Mutating an antibody Fv against a peptidase M15A domain protein

Our target is a peptidase M15A C-terminal domain-containing protein from Pseudomonadota.

Target sequence: MSDLVNGLTAPDGRVLFTRSELACRGTGMLRLAPGFGDHLIALRLAFGQPMTPTSCCRAKSHNDKPAREGGAGGHPQSLHVCDQPFHPTGGCAAIDIAMRDGVYALKLVGTAERLGWAVGINFARNFIHLDRRADFGIGDPRLFSY

Starting Fv, with VH and VL each numbered sequentially: VH: EVQLVESGGGLVQPGGSLRLSCAASGFIIEFHFMSWVRQAPGKGLEWVSVIRVTGTTLYADSVKGRFTISRHNSKNTLYLQMNSLRAEDTAVYYCARYLGPRNVWGQGTTVTVSS VL: DIVMTQSPSFLSASVGDRVTITCRASQGIGRALAWYQQKPGKAPKLLIYAASRLRSGVPSRFSGSGSGTEFTLTISSLQPEDFATYYCQQINLDTPLTFGQGTKLEIK

A model of the two together, with the target as the first chain:
């Protein structure tokens, strides 16, 4: 995986996502699945608007810890999990993006679909989940809601 | 409709140079992993080079230092600059987009390196 | 580089046969493997992506399996149009995207 000291940068050197935006909020761990960083850069550039991550990498411990205890409260097989030996993706393959409004959300979902992302919408918690499941044989790109 | 169309193949003498083009339509080349793959007559497929979304490039050892992959984003075109050509570079050259179920290949352009 | 080794290199079979082609990676690649079919004079055609996912429009007699270092392509009941050369390619996007040497499938 390429150097993530400055997070993810565009070809012209602009920082598109900072290291802190990508790292596990509970542990600081940052490990992206093969090709995930490039795909995320492409999505950000094609979308052409700021994207504010609410979650990206999760250590297993943070993912599994209930939200009331300061964890993510995620699904045991979450594509955000980045630190398990022999896990199917080899690193984090998902990111959650703050949903601003319906126009923003529609454009983001449409762009993500064209670039092969699976998309989940959580209206109650106001975020859009994006993942690369198709790259790793976990499923086809699809739209779902929480 | 997504398409890739290669051009620029031809006959060239050993030591010569040639630039291949791959015109993309139906998608924006800048946002994808783009690759060159070649196939010598009667032989298997050989990966040649890739350019990543970041602009980072990788090459097969057999072409390092002689071939350069590049893209021109406003023309939506991928290039392969081939220098110091050898007889073993004779092949059909394909460009390809890697996007899981949506992989796309061009129909190829033929390069012949011969005295 | 990750070396991809296909076997067999050459296979003779009859219409209706079940055919299995294997591909081995020199190091683990998860499920980042594609299978292609190529007929003479044509560009390769994607059959299977991510080791086991069938591309839309590919007949269901084709299937793929495996993960890590060992992968198989299976044709459950061979048809006349399936006589072709088959290639695996590893698709770990952080590496050179190397191919297996190919398997030529011919009519018996």
């Amino acid at each position: 995986m390429s150097d993530l000291v400055n997070g993810l940068t565009a070809p012209d050197g602009r920082v598109l996502f900072t290291r802190s935006e990508l790292a596990c909020r509970g542990t600081g761990m940052l490990r992206l699945a093969p090709g995930f960083g490039d795909h995320l850069i492409a999505l950000r550039l094609a979308f052409g608007q700021p994207m504010t991550p609410t979650s990206c990498c999760r250590a297993k411990s943070h993912n599994d810890k209930p939200a009331r205890e300061g964890g993510a409260g995620g699904h045991p097989q979450s594509l955000h999990v980045c630190d398990q030996p022999f896990h199917p993706t080899g690193g984090c393959a998902a990111i959650d993006i703050a949903m601003r409004d319906g126009v923003y959300a529609l454009k983001l979902v449409g762009t993500a679909e064209r670039l092969g992302w699976a998309v989940g919408i959580n209206f109650a918690r106001n975020f859009i989940h994006l993942d690369r499941r198709a790259d790793f044989g976990i499923g086809d790109p699809r739209l779902f809601s929480y | 409709e997504v398409q890739l169309v290669e051009s620029g193949g031809g006959l060239v003498q050993p030591g010569g140079s040639l630039r291949l083009s791959c015109a993309a339509s139906g998608f924006i080349i800048e946002f994808h992993f783009m690759s060159w793959v070649r196939q010598a007559p009667g032989k298997g497929l050989e990966w040649v080079s890739v350019i990543r979304v970041t602009g980072t490039t990788l090459y097969a050892d057999s072409v390092k230092g002689r071939f350069t992959i590049s893209r021109h984003n406003s023309k939506n075109t991928l290039y392969l600059q081939m220098n110091s050509l050898r007889a073993e570079d004779t092949a059909v050259y394909y460009c390809a987009r890697y996007l899981g179920p949506r992989n796309v290949w061009g129909q190829g352009t033929t390069v012949t390196v011969s005295s | 580089d990750i070396v991809m080794t296909q076997s067999p290199s050459f296979l003779s079979a009859s219409v209706g046969d079940r055919v299995t082609i294997t591909c081995r990676a020199s190091q683990g690649i998860g499920r980042a493997l594609a299978w292609y079919q190529q007929k003479p004079g044509k560009a390769p055609k994607l059959l299977i992506y991510a080791a086991s996912r069938l591309r839309s429009g590919v007949p269901s007699r084709f299937s793929g399996s495996g993960s890590g270092t060992e992968f198989t392509l299976t044709i459950s009941s061979l048809q006349p149009e399936d006589f072709a050369t088959y290639y695996c390619q590893q698709i770990n996007l952080d590496t050179p995207l190397t191919f297996g040497q190919g398997t030529k499938l011919e009519i018996k």

Every structure and every change in binding we discuss is a prediction, and none has been measured.

We begin with VH T54S, in CDR-H2, which is predicted to strengthen binding. The threonine only grazes target Pro11, Asp38 and Ile41, whereas serine hydrogen-bonds to Asp38 through both backbone and side chain. Losing the methyl group probably lets it settle against the acid. Although VL Arg31 loses its packing against target Phe136, this mutant becomes the working design.

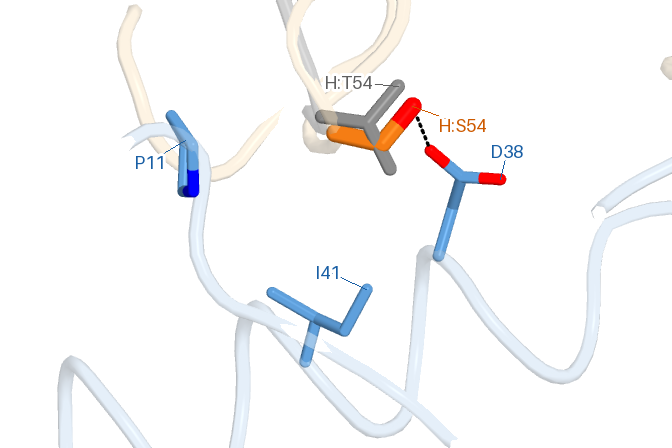
VH T54S, with the old side chain in gray, the new one in orange, and target Pro11, Asp38 and Ile41 in blue. Each close-up shows one of several predicted models, with close polar atoms joined by dashes; the text follows the consensus of the predictions, so the two can differ.

VH F31L/VH L99K/VL D94Y is far less likely to bind, by the model. In the working design, VH Phe31 of CDR-H1 lies on the target's helical Ala42, Leu45 and Ala46, and VL Asp94 of CDR-L3 hydrogen-bonds to the target's Gly35 backbone. The mutant cannot be placed reliably, so we cannot tell which change does the harm.

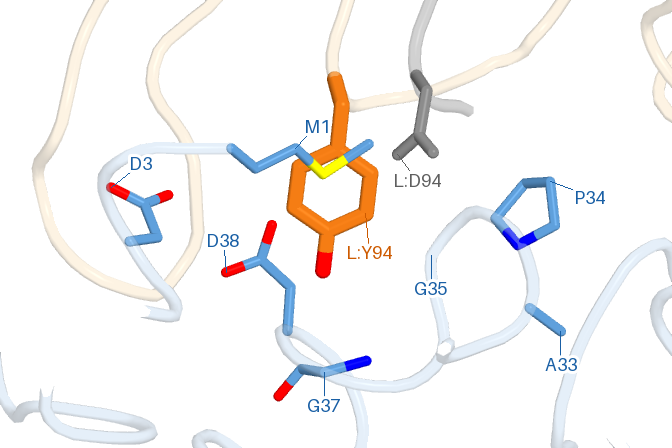
VL D94Y near target Met1, Pro34, Gly35 and Asp38.

VH F31Y/VL A50V/VL N92I is a much poorer predicted binder. VL Ala50 sits at the edge of target Ala134 to Gly137, and VL Asn92 rests on target Pro34. Branched side chains might fit badly there, but with no dependable structure we cannot blame any one of the three mutations.

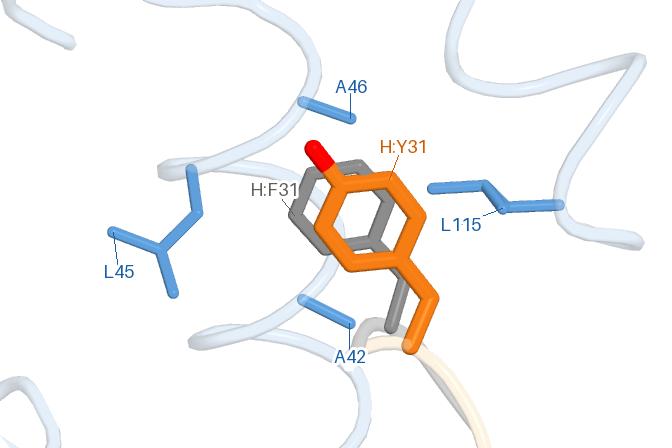
VH F31Y beside target Ala42, Leu45, Ala46 and Leu115.

VH F31E/R52K/S54T is predicted to weaken binding sharply. It puts a charge where Phe31 meets a nonpolar surface, shortens the side chain that forms a salt bridge with target Asp38, and removes the serine bonded to that same acid. Any of these could explain why no convincing complex emerges.

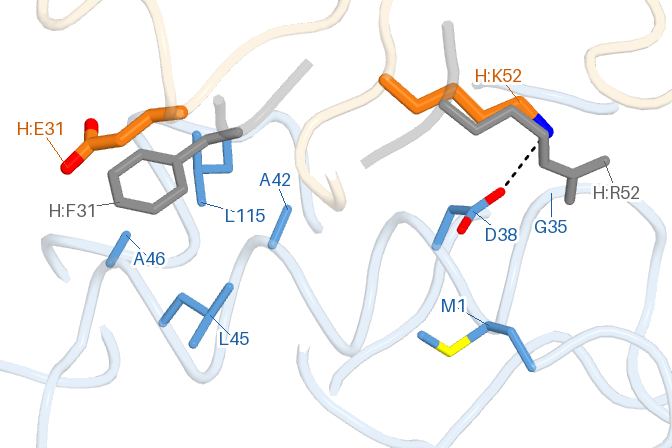
VH F31E/R52K with target Asp38, Ala42, Leu45 and Ala46.

VH V53I/P101G outperforms the working design in silico. Ile53, in CDR-H2, keeps valine's backbone hydrogen bond to target Asp38 and its packing against Asp38, Ile41 and Ala42, and it also reaches His39. Position 101 of CDR-H3 makes no lasting contact as either residue. Fuller coverage of the helix is a plausible cause, though a more flexible loop may contribute. We carry both mutations forward.

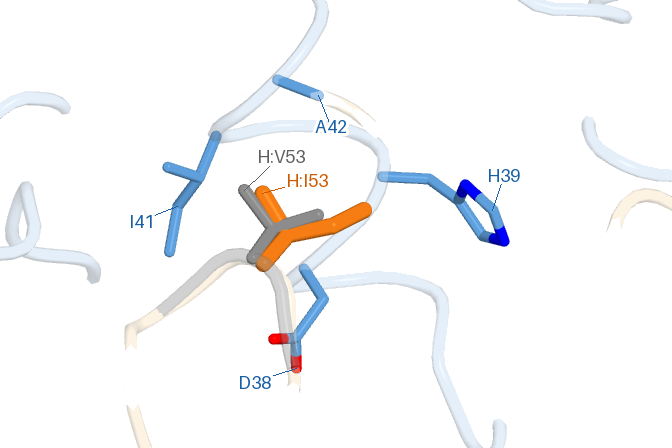
VH V53I against target Asp38, His39, Ile41 and Ala42.

VH F31L/H32M/I53A is predicted to diminish binding greatly. His32 only brushes target Leu115, but Phe31 and Ile53 together cover the target helix from Asp38 to Ala46. Shrinking both probably gives up much of that packing, although the mutant's position is too uncertain to check.

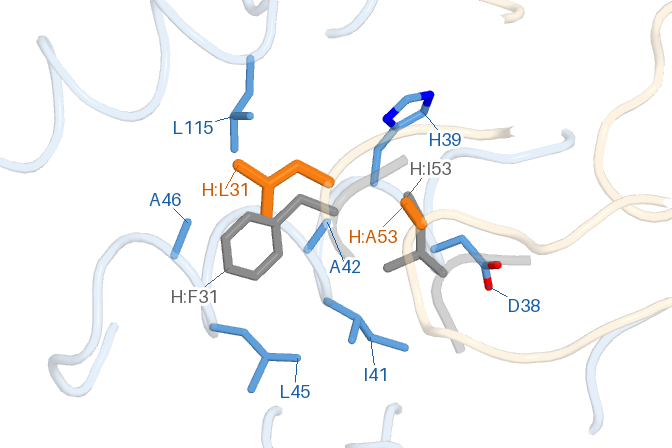
VH F31L/I53A along target Asp38, His39, Ala42, Leu45 and Ala46.

VH L99N/VL R31V leaves predicted binding about the same. In CDR-H3, Asn99 is as marginal a contact as the leucine it replaces. In CDR-L1, Val31 packs against target Phe136, which the arginine only skims, but VL Tyr49 loses its hydrogen bond to target Asp140. Gain and loss may cancel, and we keep the working design.

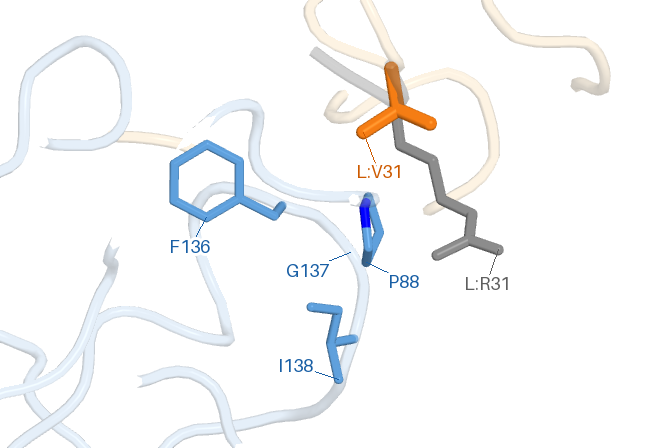
VL R31V near target Pro88, Phe136 and Gly137.

VH F31E/F33H underperforms badly in silico. Both CDR-H1 phenylalanines lie on the target helix, Phe33 against Asp38 and His39. The model finds no settled arrangement for the mutant, but an acid and a smaller, polar ring are presumably poor substitutes for those broad hydrophobic faces.

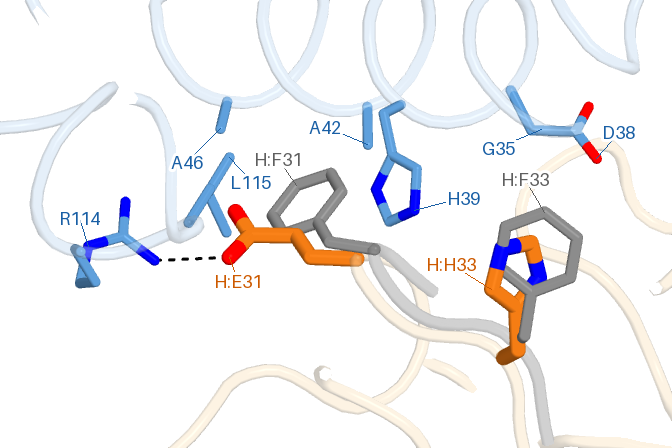
VH F31E/F33H with target Asp38, His39, Ala42 and Ala46.

By the model, VH R52Y/VH I53K/VL R53Y is much less likely to bind. It removes the arginines that pair with target acids, VH Arg52 with Asp38 and VL Arg53 of CDR-L2 with Asp140, and puts a charge in place of the well-packed isoleucine. These are likely costs, though we have no trustworthy view of the new contacts.

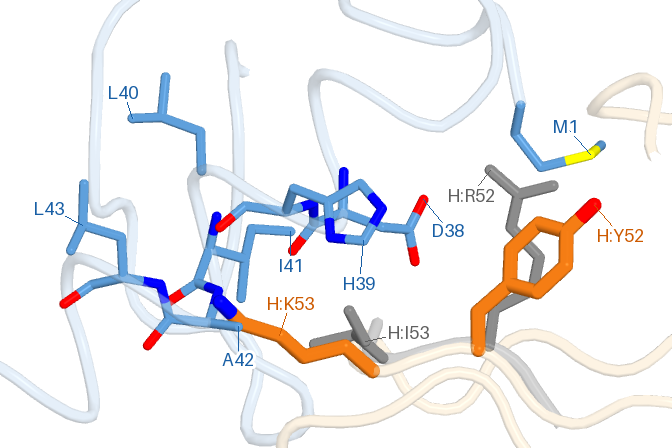
VH R52Y/I53K overlaid on the working design's pose, near target Asp38, His39, Ile41 and Ala42.

VH I53F/VH S54W/VL R53K is a far poorer predicted binder. Two large rings may crowd the place where CDR-H2 hydrogen-bonds to target Asp38. The lysine keeps its charge but may not reproduce arginine's fit along target Gly137, Gly139 and Asp140. No reliable complex is available to separate these ideas.

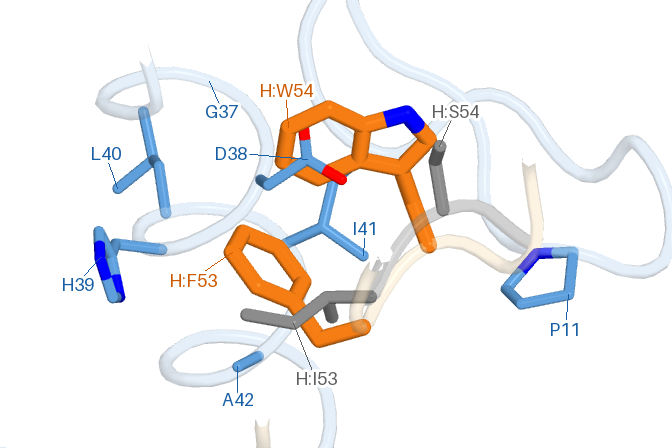
VH I53F/S54W overlaid on the working design's pose, near target Pro11, Asp38 and Ile41.

VH H32L/VH I53Q/VL R53H is predicted to weaken binding severely. Glutamine brings a polar amide to the isoleucine's spot by target Ile41 and Ala42, and histidine, short and mostly neutral, is an unlikely partner for target Asp140. This is chemical inference, since the mutant's placement is unresolved.

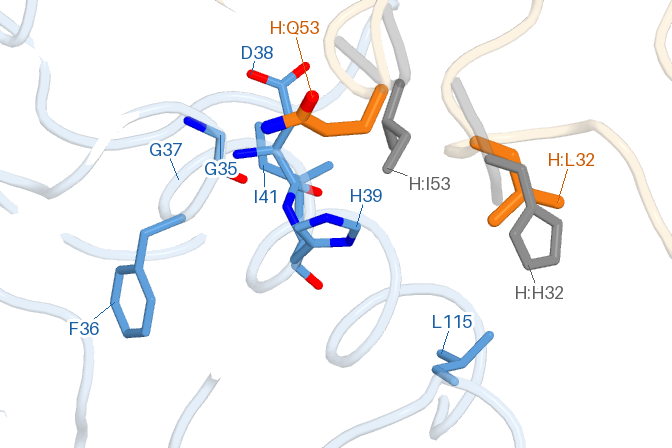
VH H32L/I53Q overlaid on the working design's pose, near target Asp38, His39, Ile41 and Leu115.

VH F31Y/VH L99F/VL A32N is predicted to boost binding. Tyr31 keeps the packing on target Ala42, Leu45 and Ala46, so tyrosine is acceptable here despite the earlier mutant that contains it. Phe99 presses against target Leu115 and Gly116, where leucine hardly reaches, while Asn32 just approaches target Asp135 and Phe136. The new CDR-H3 packing is the most visible gain, but it is not tested alone. Elsewhere, VL Tyr49 loses its bond to target Asp140, and VL Asp94 comes near the like charge of target Asp38. All three mutations enter the working design.

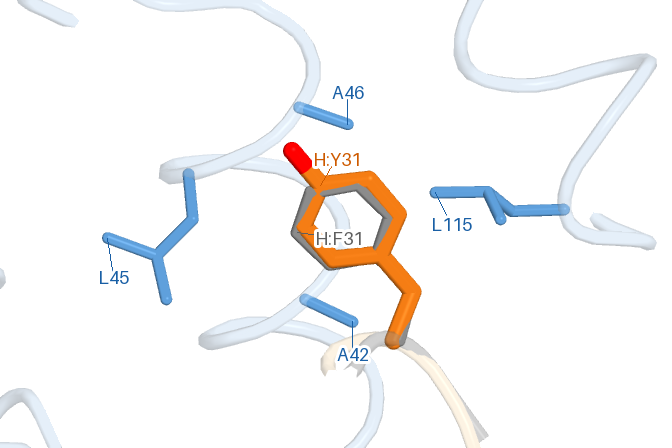
VH F31Y facing target Ala42, Leu45, Ala46 and Leu115.

VH I53V/F99N underperforms by a wide margin in silico. Val53 loses the contact with target His39 and the backbone bond to Asp38, and Asn99 gives up target Leu115 and Gly116. VH Phe33 also slips from target His39 toward Gly35, and VL Asp94 loses its bond to that glycine, suggesting that the smaller side chains disturb the wider fit.

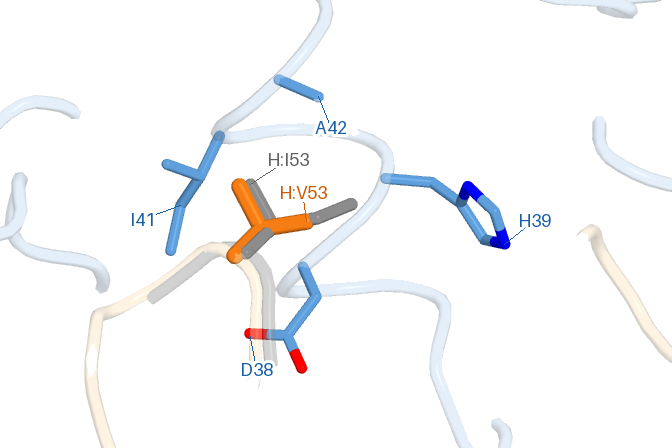
VH I53V beside target Asp38, His39, Ile41 and Ala42.

VH E30M makes essentially no difference to predicted binding. Glutamate and methionine alike only graze target Leu45, so this CDR-H1 position seems too peripheral for the swap to matter. We keep Glu30.

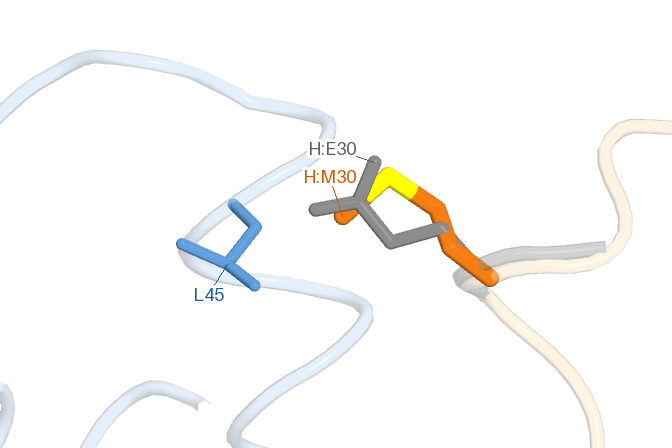
VH E30M next to target Leu45.

VH F99T/VL R31G/VL D94E is predicted to diminish binding substantially. Thr99 has no stable contact to replace the ring's. Gly31 forfeits what the arginine now provides, packing against target Phe136 and a hydrogen bond to the Gly137 backbone. VH Ile53 also loses target Ile41, and VL Leu93 loses target Gly35. Glu94 preserves the contacts with target Pro34 and Gly35 and avoids the close approach to Asp38, so the other two mutations look more responsible.

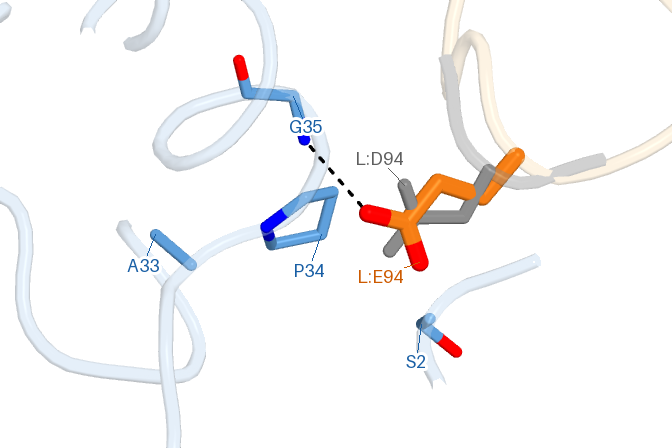
VL D94E near target Ser2, Ala33, Pro34 and Gly35.

VH I53V/VL R31Q is a poorer predicted binder. Valine keeps the backbone bond to target Asp38 this time but again misses His39, and glutamine only skims target Phe136 and Gly137. Both replacements are shorter, and lost reach at either site could account for the drop.

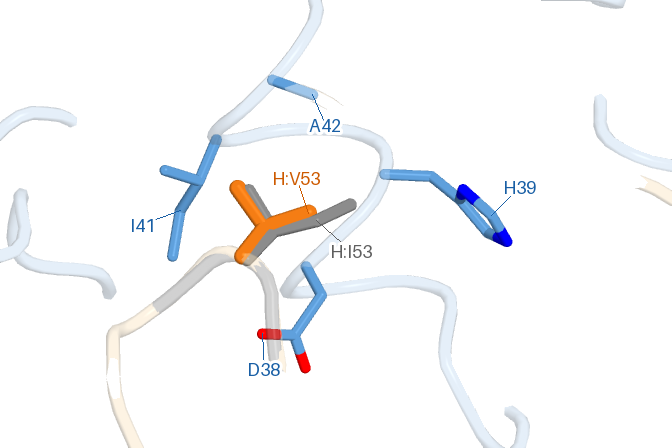
VH I53V with target Asp38, His39, Ile41 and Ala42.

VH H32Y/F99M is less likely to bind, by the model. Met99 holds target Leu115 but not Gly116, perhaps because a flexible chain covers that surface less well than a flat ring. Tyr32 stays at the margin by target Arg114 and Leu115, and VH Tyr31 gains packing on Leu115, so the contacts explain the decline only in part.

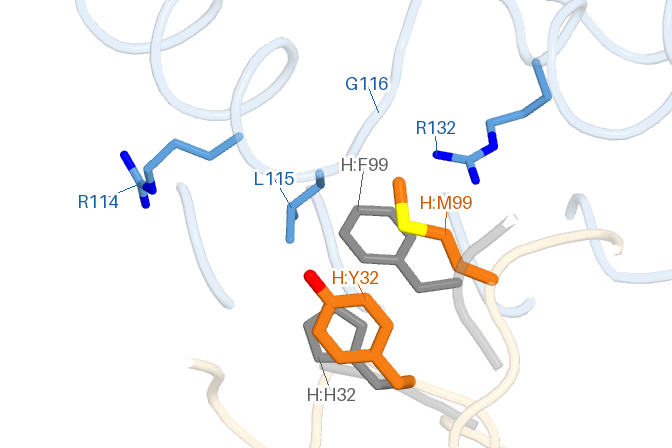
VH H32Y/F99M near target Arg114, Leu115, Gly116 and Arg132.

The best design overall therefore carries VH F31Y/V53I/T54S/L99F/P101G and VL A32N. It is a far better predicted binder than the starting Fv, and its interface is modelled with confidence.

Final design: VH: EVQLVESGGGLVQPGGSLRLSCAASGFIIEYHFMSWVRQAPGKGLEWVSVIRISGTTLYADSVKGRFTISRHNSKNTLYLQMNSLRAEDTAVYYCARYFGGRNVWGQGTTVTVSS VL: DIVMTQSPSFLSASVGDRVTITCRASQGIGRNLAWYQQKPGKAPKLLIYAASRLRSGVPSRFSGSGSGTEFTLTISSLQPEDFATYYCQQINLDTPLTFGQGTKLEIK

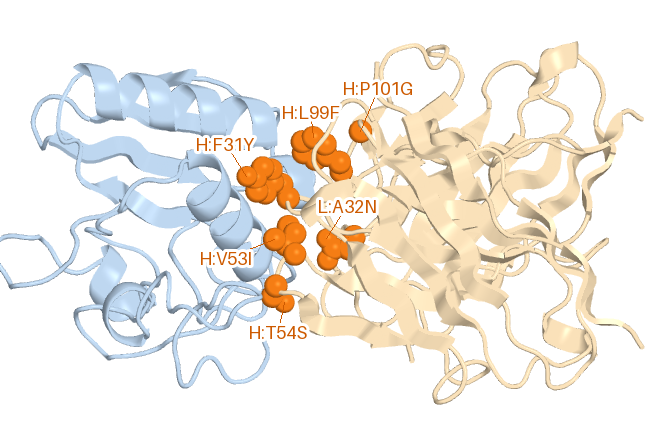
The final complex, with the target in pale blue, the Fv in pale orange, and side chains that differ from the start as orange spheres.

So what does this target want? On its helix from Asp38 to Ala46, the predictions favor aromatic rings at VH 31 and 33 and isoleucine at VH 53. They also favor surrounding target Asp38 with polar partners: a salt bridge from VH Arg52, backbone hydrogen bonds from CDR-H2, and a small serine at VH 54, the only improvement shown by a single mutation.

Beyond that helix, they favor phenylalanine at VH 99 against target Leu115 and Gly116, and arginines at VL 31 and 53 to reach the target stretch from Phe136 to Asp140. VL Asn92, Leu93 and Asp94 complete the interface at target Pro34 and Gly35.

The predictions argue against an acid or leucine at VH 31, smaller or polar residues at VH 53 and 99, bulky rings at VH 53 and 54, and loss of the salt-bridging arginines. Those warnings come from mutations made in combination, so each is less certain on its own than the pattern they form together.